# A nanobody interface with a Gemmatimonadota antitoxin

A tyrosine on a helix is the only aromatic residue in this site on an antitoxin from Gemmatimonadota. Acidic residues share its helix, and nearby runs a strand in which arginines alternate with leucines.

The target sequence is: MSIFTTKQYDALERAVVDGKRISVLRSGKREVVVVPRRLRLTGGREIIEATHPTTGDRLDIYIDEIERFEVVE

The starting binder, a nanobody (VHH), is: EVQLLESGGGEVQPGGSLRLSCAASGFTFSSYAMSWYRQAPGKQREWVSTIYDDGDTDYAESVKGRFTISRDNAKNTLYLQMSSLRAEDTAVYYCAKGRPNIDFAHRPRFVDYWGQGTLVTVKP

Backbone model:
Amino acid sequence: MSIFTTKQYDALERAVVDGKRISVLRSGKREVVVVPRRLRLTGGREIIEATHPTTGDRLDIYIDEIERFEVVE
Amino acid sequence: EVQLLESGGGEVQPGGSLRLSCAASGFTFSSYAMSWYRQAPGKQREWVSTIYDDGDTDYAESVKGRFTISRDNAKNTLYLQMSSLRAEDTAVYYCAKGRPNIDFAHRPRFVDYWGQGTLVTVKP
């Protein structure tokens, strides 16, 4: 599940900068709402370092596993 | 004002080694991901390696095992140790600073500032 489009990367960047929540669907998993905190490369794979909005727990999301995401106001 | 100043380029024989340096100023160096890029004549600028603020590193497949990125936060300096150099490594090498919390410096669109470059020539 591949590289995001330019539009998707722009939306993700803005969500990190503005501290907005995103809803993320990964293959075979329930949709989750997270706050993206940092974008980085780990082992050649792009990840979103995120936190759970209620608990603050860290969650790393691999972009190549994302089916879709949406910025949640 | 952010400044990135590369040095250490030169001519080298195949199989040789070089160490590149990038002197950084105008920002809190230790807080940012830093990257090396390279651009061969007639080609697009290509990501080489990134080192993060926590010391974690990543490399393009073409240089993995031959190049080592490192940083000295006390000296505000980024390094690239290149070994087993090949003709295809000939390029201008650029230091690149990442953006706050957007450490996709492997994608040029997310690079905040670029250095002026240092030329590495690996003889045929």

However plausible, the structures and binding effects described here are predictions, not measurements. Residues are numbered sequentially along each chain, not by an antibody scheme.

At the start, the binder's CDR3 pairs its backbone with target L39 and spreads its side chains over the strands and helix, including the tyrosine, Y9. Aspartates in CDR2 meet target R38 and R40. Each round makes one edit to the running best and is judged against it.

## Round 1: R107G

With R107G, predicted binding worsens. In CDR3, R107 lies against target Y9 and E46, with a hydrogen bond to the tyrosine and a salt bridge to the glutamate. Glycine has no side chain to supply either, which probably explains the loss, although the variant cannot be placed reliably on the target.

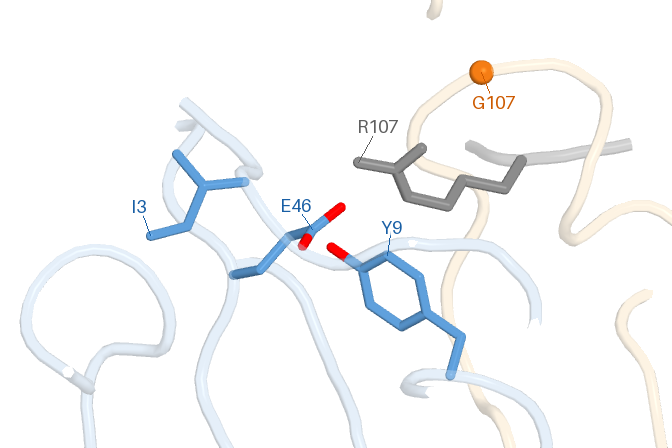
R107G is shown with the old side chain in gray, the new residue in orange, and target I3, Y9 and E46 in blue. Only one of the repeated predictions is pictured each time, with dashes for its possible hydrogen bonds; the text counts only contacts that most of the models share.

## Round 2: D53N

Following D53N, the binder is expected to hold the target about as tightly as the running best. This CDR2 residue trades its salt bridge with target R38 for a hydrogen bond, suggesting that a neutral polar partner serves the arginine about as well as a charged one. The edit is not kept.

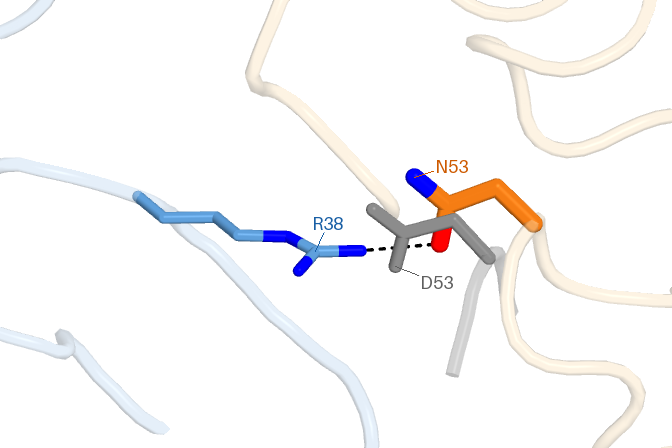
D53N is shown beside target R38.

## Round 3: H106F

The binder is modified through H106F, and its computed affinity falls. H106, in CDR3, rests on target L41 and E46 and hydrogen-bonds to the latter. Phenylalanine offers a ring without polar atoms, so it cannot make that bond. This is a likely cause, but the modelled arrangement is too uncertain to confirm it.

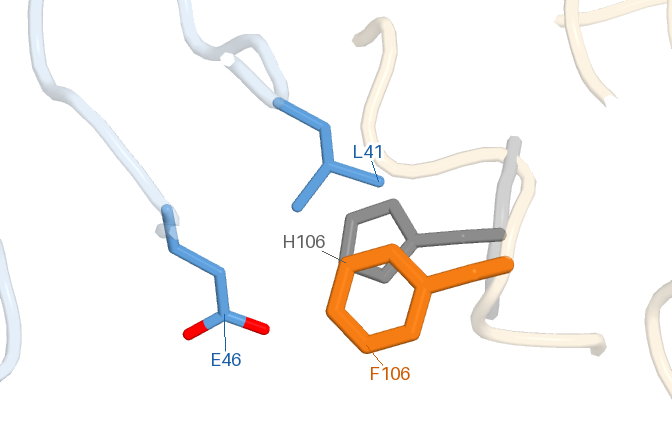
H106F is shown with target L41 and E46.

## Round 4: Y52Q

The verdict on Y52Q is improved predicted binding. The CDR2 tyrosine leans on target L41 and hydrogen-bonds to its backbone, whereas glutamine keeps only the bond. The contacts alone do not explain the gain, though a slimmer, flexible side chain may reach the strand more comfortably. Y52Q is carried forward.

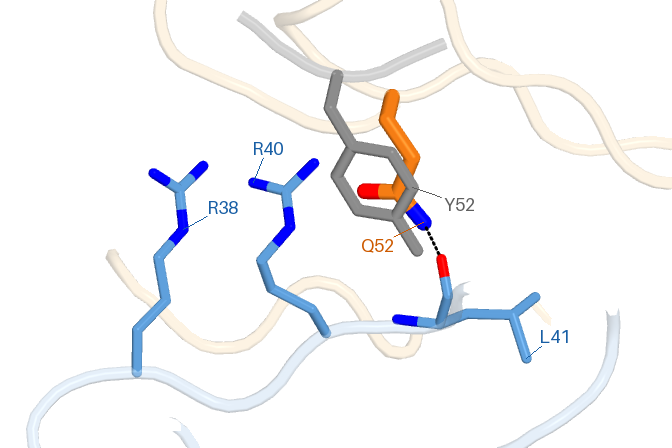
Y52Q is shown with target R38, R40 and L41.

## Round 5: I102Y

In this binder, I102Y sharply reduces modelled binding. I102 of CDR3 sits where helix meets strand, against target E13, V16 and L39. No dependable structure emerges for the tyrosine variant, but a large ring with a polar tip plausibly fits this partly hydrophobic recess poorly.

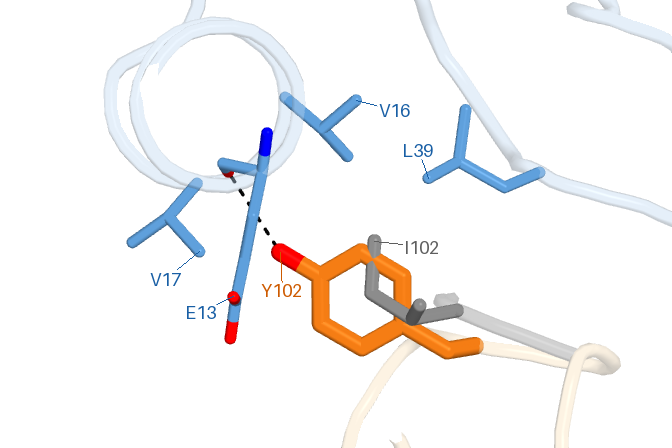
I102Y is shown among target E13, V16, V17 and L39.

## Round 6: F104Y

For F104Y, the predicted consequence is weaker binding. F104, in CDR3, nestles among target Y9, L39, R40, E46 and I63. Tyrosine retains these neighbours and adds a hydrogen bond to the backbone of target I47. Taking a hydroxyl out of water and into this pocket may cost more than the new bond returns.

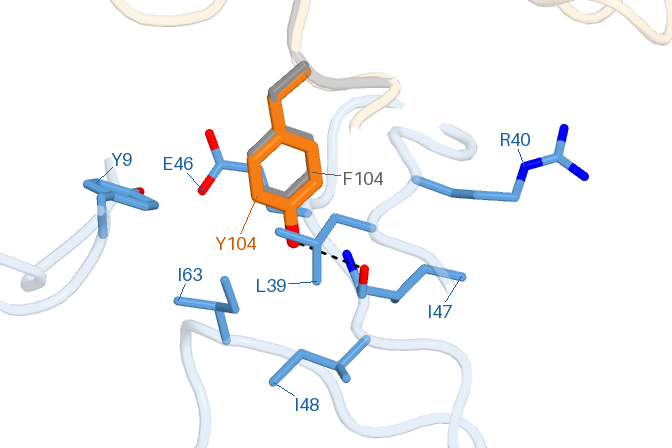
F104Y is shown with target Y9, L39, R40, E46, I47 and I63.

## Round 7: N101G

With N101G, computed binding worsens. Both residues at this CDR3 position make the same backbone hydrogen bond with target L39, so the contacts leave the result unexplained. One possibility is that glycine loosens a part of the loop that asparagine helps to shape.

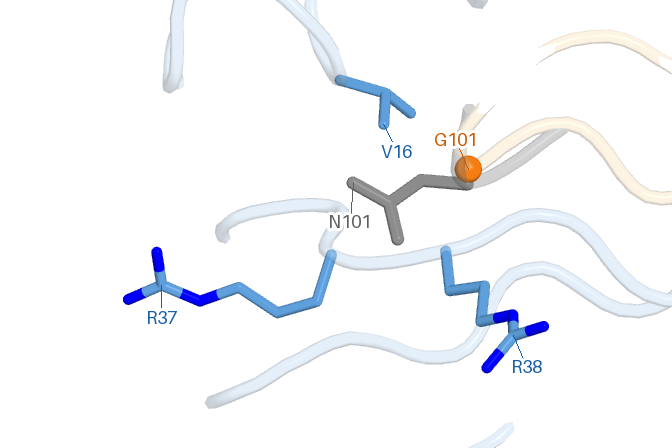
N101G is shown near target V16, R37 and R38.

## Round 8: I102F

Following I102F, the binder is predicted to grip the target less tightly. Phenylalanine still meets target E13, V16 and L39, and reaches V17 too. Elsewhere, binder D103 gains a backbone hydrogen bond with target L41, and binder F110 meets target L39. Despite these additions, the result resembles that for tyrosine in milder form, suggesting that aromatic bulk suits the recess poorly.

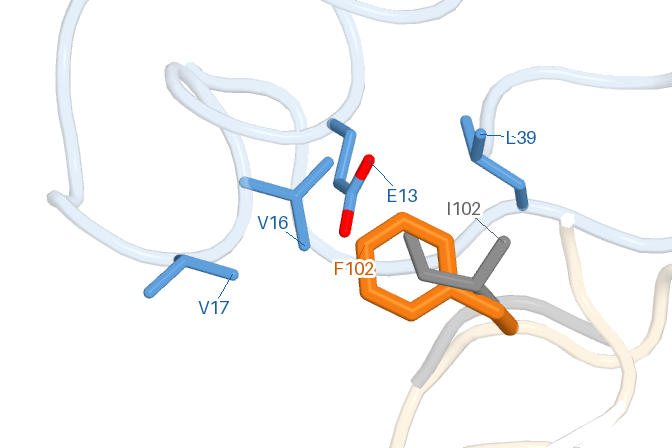
I102F is shown among target E13, V16, V17 and L39.

## Round 9: F104L

The binder is altered by F104L, and its predicted affinity rises. Leucine gives up the ring's contacts with target Y9 and I63, keeps L39, R40 and E46, and picks up L41. Binder D103 also gains a backbone hydrogen bond with target L41. A smaller hydrophobic side chain may let the loop settle closer to the strand. F104L joins Y52Q in the running best.

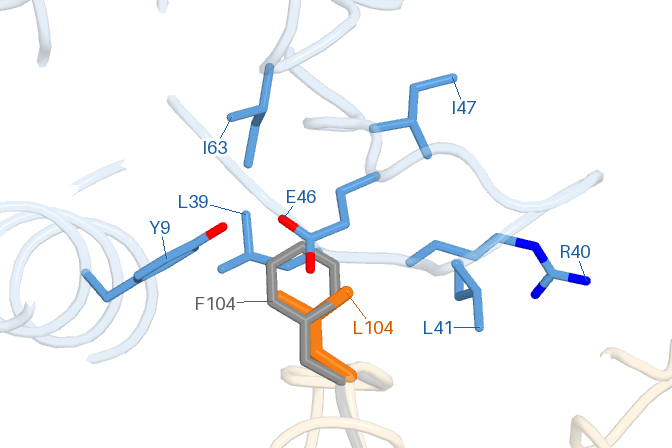
F104L is shown with target Y9, L39, R40, L41, E46 and I63.

## Round 10: D58S

The verdict on D58S is essentially unchanged computed binding. D58, in CDR2, presses against target L41 and hydrogen-bonds to the backbone of G44, while serine only grazes them. Gains elsewhere may compensate: binder Q52 and N101 settle against target L41 and R38 respectively, and binder D56 bonds to the backbone of target G43. The running best keeps D58.

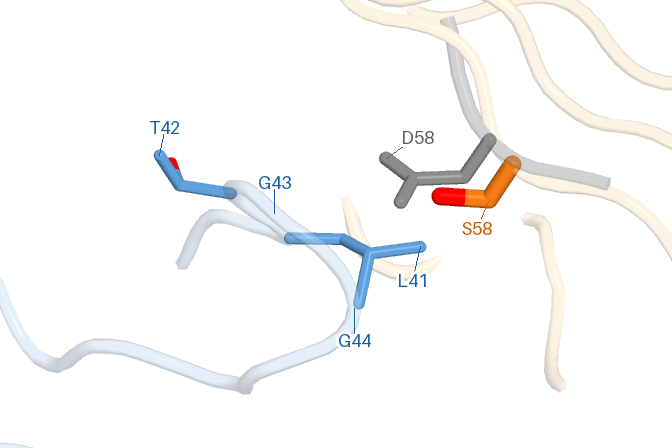
D58S is shown beside target L41, T42, G43 and G44.

## Round 11: L104Q

In this binder, L104Q greatly reduces predicted binding. Leucine lies among target L39, R40, L41 and E46, whereas the glutamine variant has no trustworthy placement. Together with F104Y, this suggests that the pocket disfavours polar groups, even on a side chain close to leucine in size.

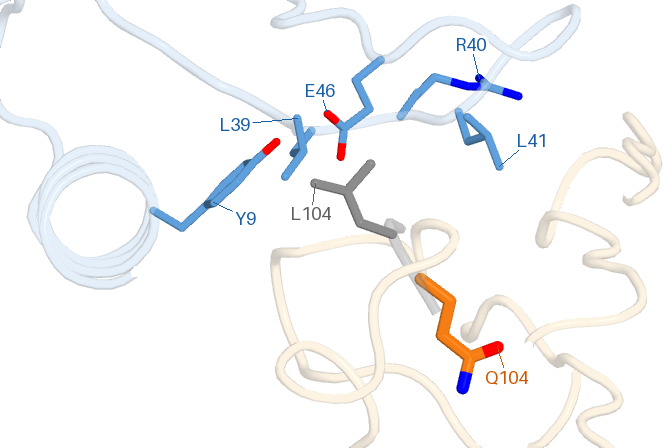
L104Q is shown with target Y9, L39, R40, L41 and E46.

## Round 12: D103G

For D103G, the modelled consequence is much stronger binding. The CDR3 aspartate forms a salt bridge with target R38 and lies against R40. Glycine loses both interactions but preserves the backbone hydrogen bonds with target L39 and L41.

Meanwhile, binder framework residue W47 meets target L41, binder D56 gains a salt bridge with target R40, and binder D58 bonds to the backbone of target G43. Removing the side chain may relieve crowding and let the whole binder seat better. D103G is carried forward with Y52Q/F104L.

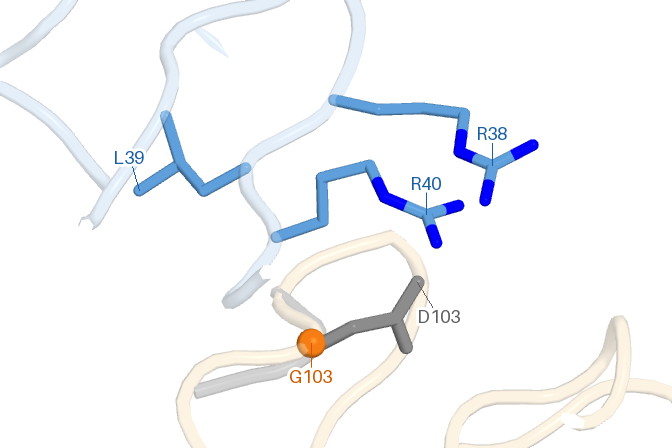
D103G is shown alongside target R38, L39 and R40.

## Round 13: H106N

With H106N, predicted binding declines. Asparagine stays against target L41 but loses histidine's packing and hydrogen bond with E46. The backbone bond between binder G103 and target L41 also disappears. Polarity alone seems insufficient here, perhaps because the shorter amide cannot span the gap to the glutamate.

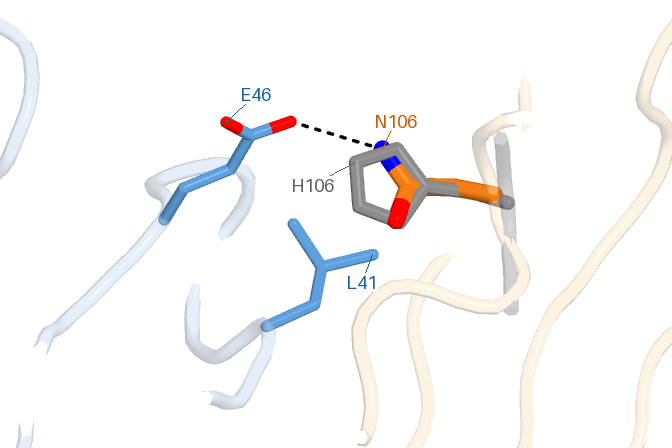
H106N is shown with target L41 and E46.

## Round 14: R107V

Following R107V, the binder is expected to bind far less tightly. Valine merely brushes target E46, giving up arginine's salt bridge there along with its packing and hydrogen bond at Y9. Binder G103 again loses its backbone bond with target L41. As with R107G, the likely explanation is that this position needs length and a positive, hydrogen-bonding tip.

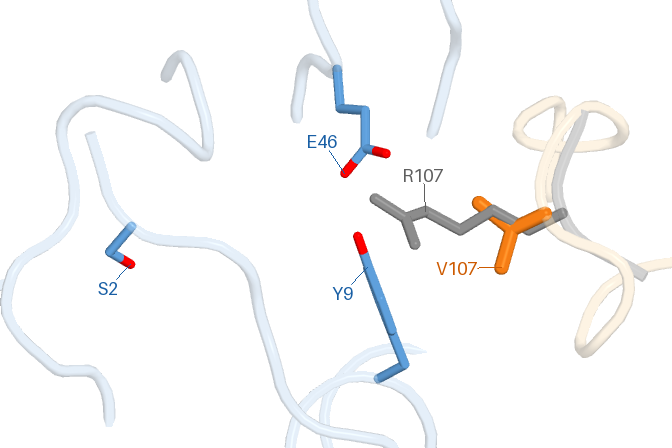
R107V is shown with target S2, Y9 and E46.

## Round 15: H106S

The binder is changed through H106S, and its computed affinity falls steeply. Serine makes only glancing contact with target L41 and E46, where histidine fits against both and bonds to the glutamate. The penalty exceeds that for asparagine, possibly because even the packing against L41 is now largely gone.

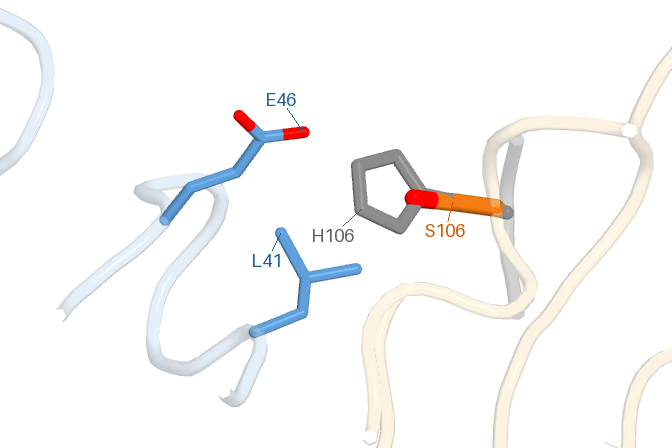
H106S is shown beside target L41 and E46.

## Round 16: Q52Y

The verdict on Q52Y is greatly reduced predicted binding. In the running best, Q52 lies along target R40 and hydrogen-bonds to the backbone of L41. Restoring the starting tyrosine leaves the binder's position uncertain. The result agrees with round 4, and its greater size hints that the edited interface has less room for the ring.

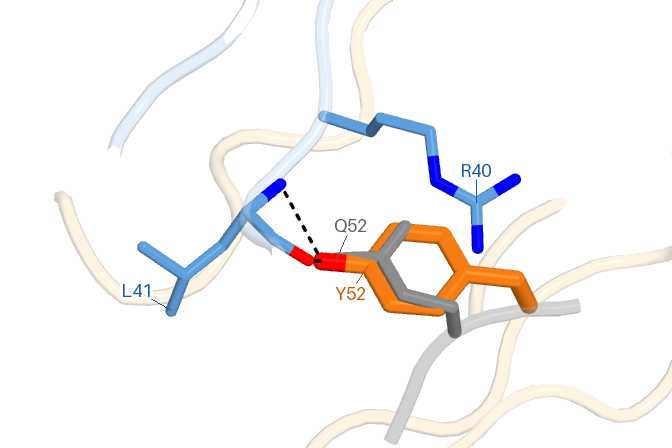
Q52Y is shown with target R40 and L41.

## Round 17: I102T

In this binder, I102T reduces modelled binding. Threonine keeps the contact with target L39 but loses E13 and V16 on the helix, while binder L104 exchanges target L41 for Y9. Smaller and more polar than isoleucine, threonine probably underfills a recess that the aromatic residues overfill.

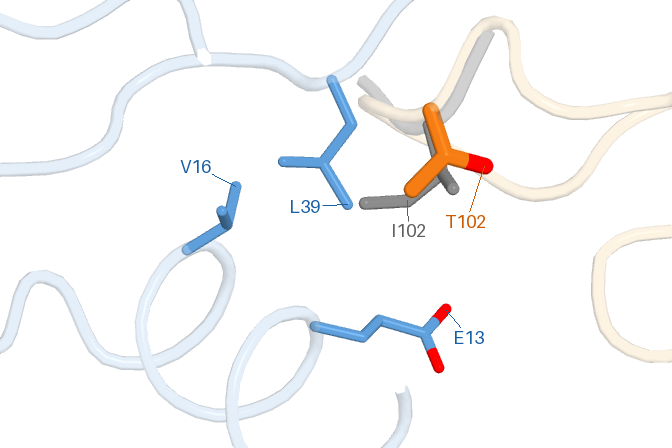
I102T is shown among target E13, V16 and L39.

## Round 18: G103I

For G103I, the predicted consequence is much weaker binding. The backbone bonds with target L39 and L41 persist, but isoleucine now rests on target R40, and binder Q52 loses its contact with that arginine. Aspartate and isoleucine both touch R40 and both fare far worse than glycine, suggesting that a side chain here crowds the strand or restricts the loop's shape.

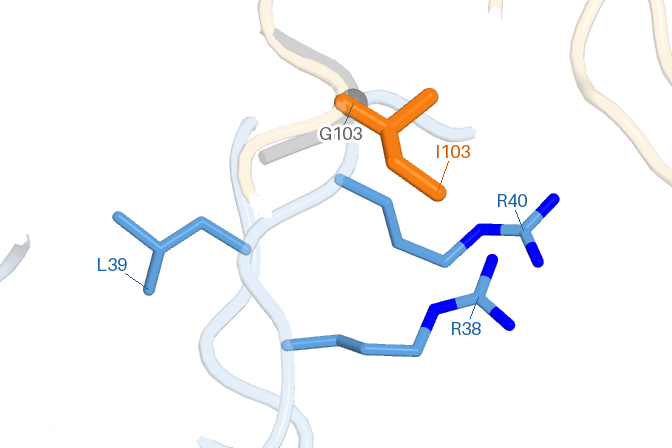
G103I is shown alongside target R38, L39 and R40.

## Round 19: H106K

With H106K, computed binding worsens severely. Lysine remains against target L41 but hydrogen-bonds to the backbone of G44, losing histidine's contacts with E46. A positive charge near a glutamate thus does not guarantee a salt bridge. Histidine's advantage probably lies in a rigid ring that packs while aiming a polar group at E46.

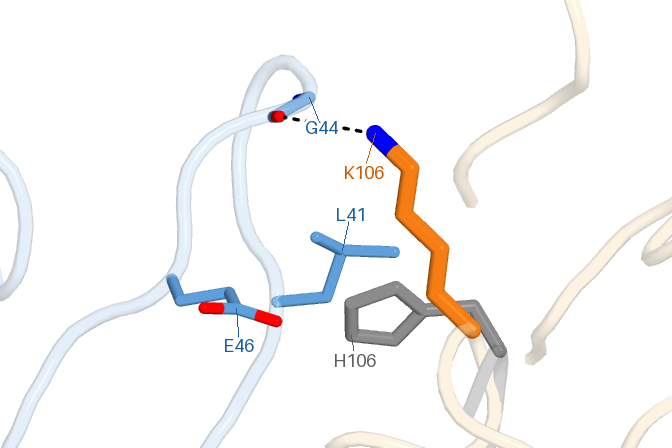
H106K is shown with target L41, G44 and E46.

## The design with Y52Q/D103G/F104L

The overall best design carries Y52Q/D103G/F104L. It is predicted to bind far better than the starting nanobody, and its interface is modelled with confidence.

Its sequence is: EVQLLESGGGEVQPGGSLRLSCAASGFTFSSYAMSWYRQAPGKQREWVSTIQDDGDTDYAESVKGRFTISRDNAKNTLYLQMSSLRAEDTAVYYCAKGRPNIGLAHRPRFVDYWGQGTLVTVKP

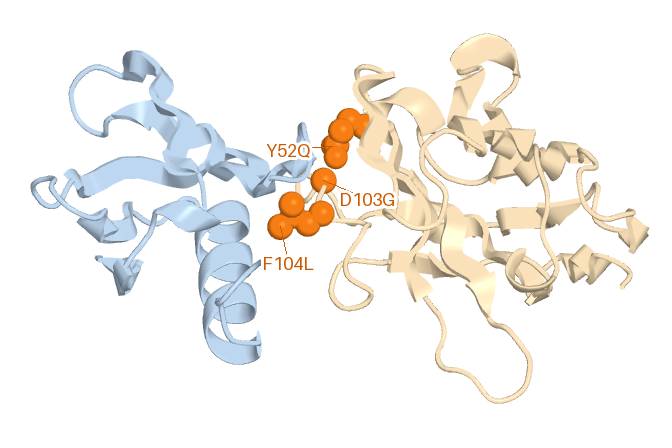
The whole final complex is shown with the target in pale blue, the binder in pale orange, and the Y52Q/D103G/F104L positions as orange spheres.

## What this target wants from a binder

The predictions favor a CDR3 whose backbone pairs with the target strand at L39 and L41, through binder positions 101 and 103. Glycine is preferred at 103, even at the price of a salt bridge, but asparagine does better than glycine at 101. Medium-sized aliphatic side chains suit the flanking pockets: isoleucine at 102 against target E13, V16 and L39, and leucine at 104 against target L39, R40, L41 and E46.

Around this core, the favored polar residues are H106, spanning target L41 and E46, R107, linking target Y9 and E46, and Q52, reaching the backbone of target L41. Binder D53 and D58 tolerate the neutral replacements tried. Other contacts remain untested by edits: binder D54 and D56 pair with target R40, binder W47 meets target L41, and binder R99, R109 and F110 engage the helix.

The predictions disfavor aromatic residues or threonine at 102, a side chain at 103, polar groups at 104, tyrosine at 52, short residues at 107, and every replacement tried for histidine at 106. Added contacts do not by themselves improve predicted binding, which appears to depend more on an uncrowded fit along the target strand.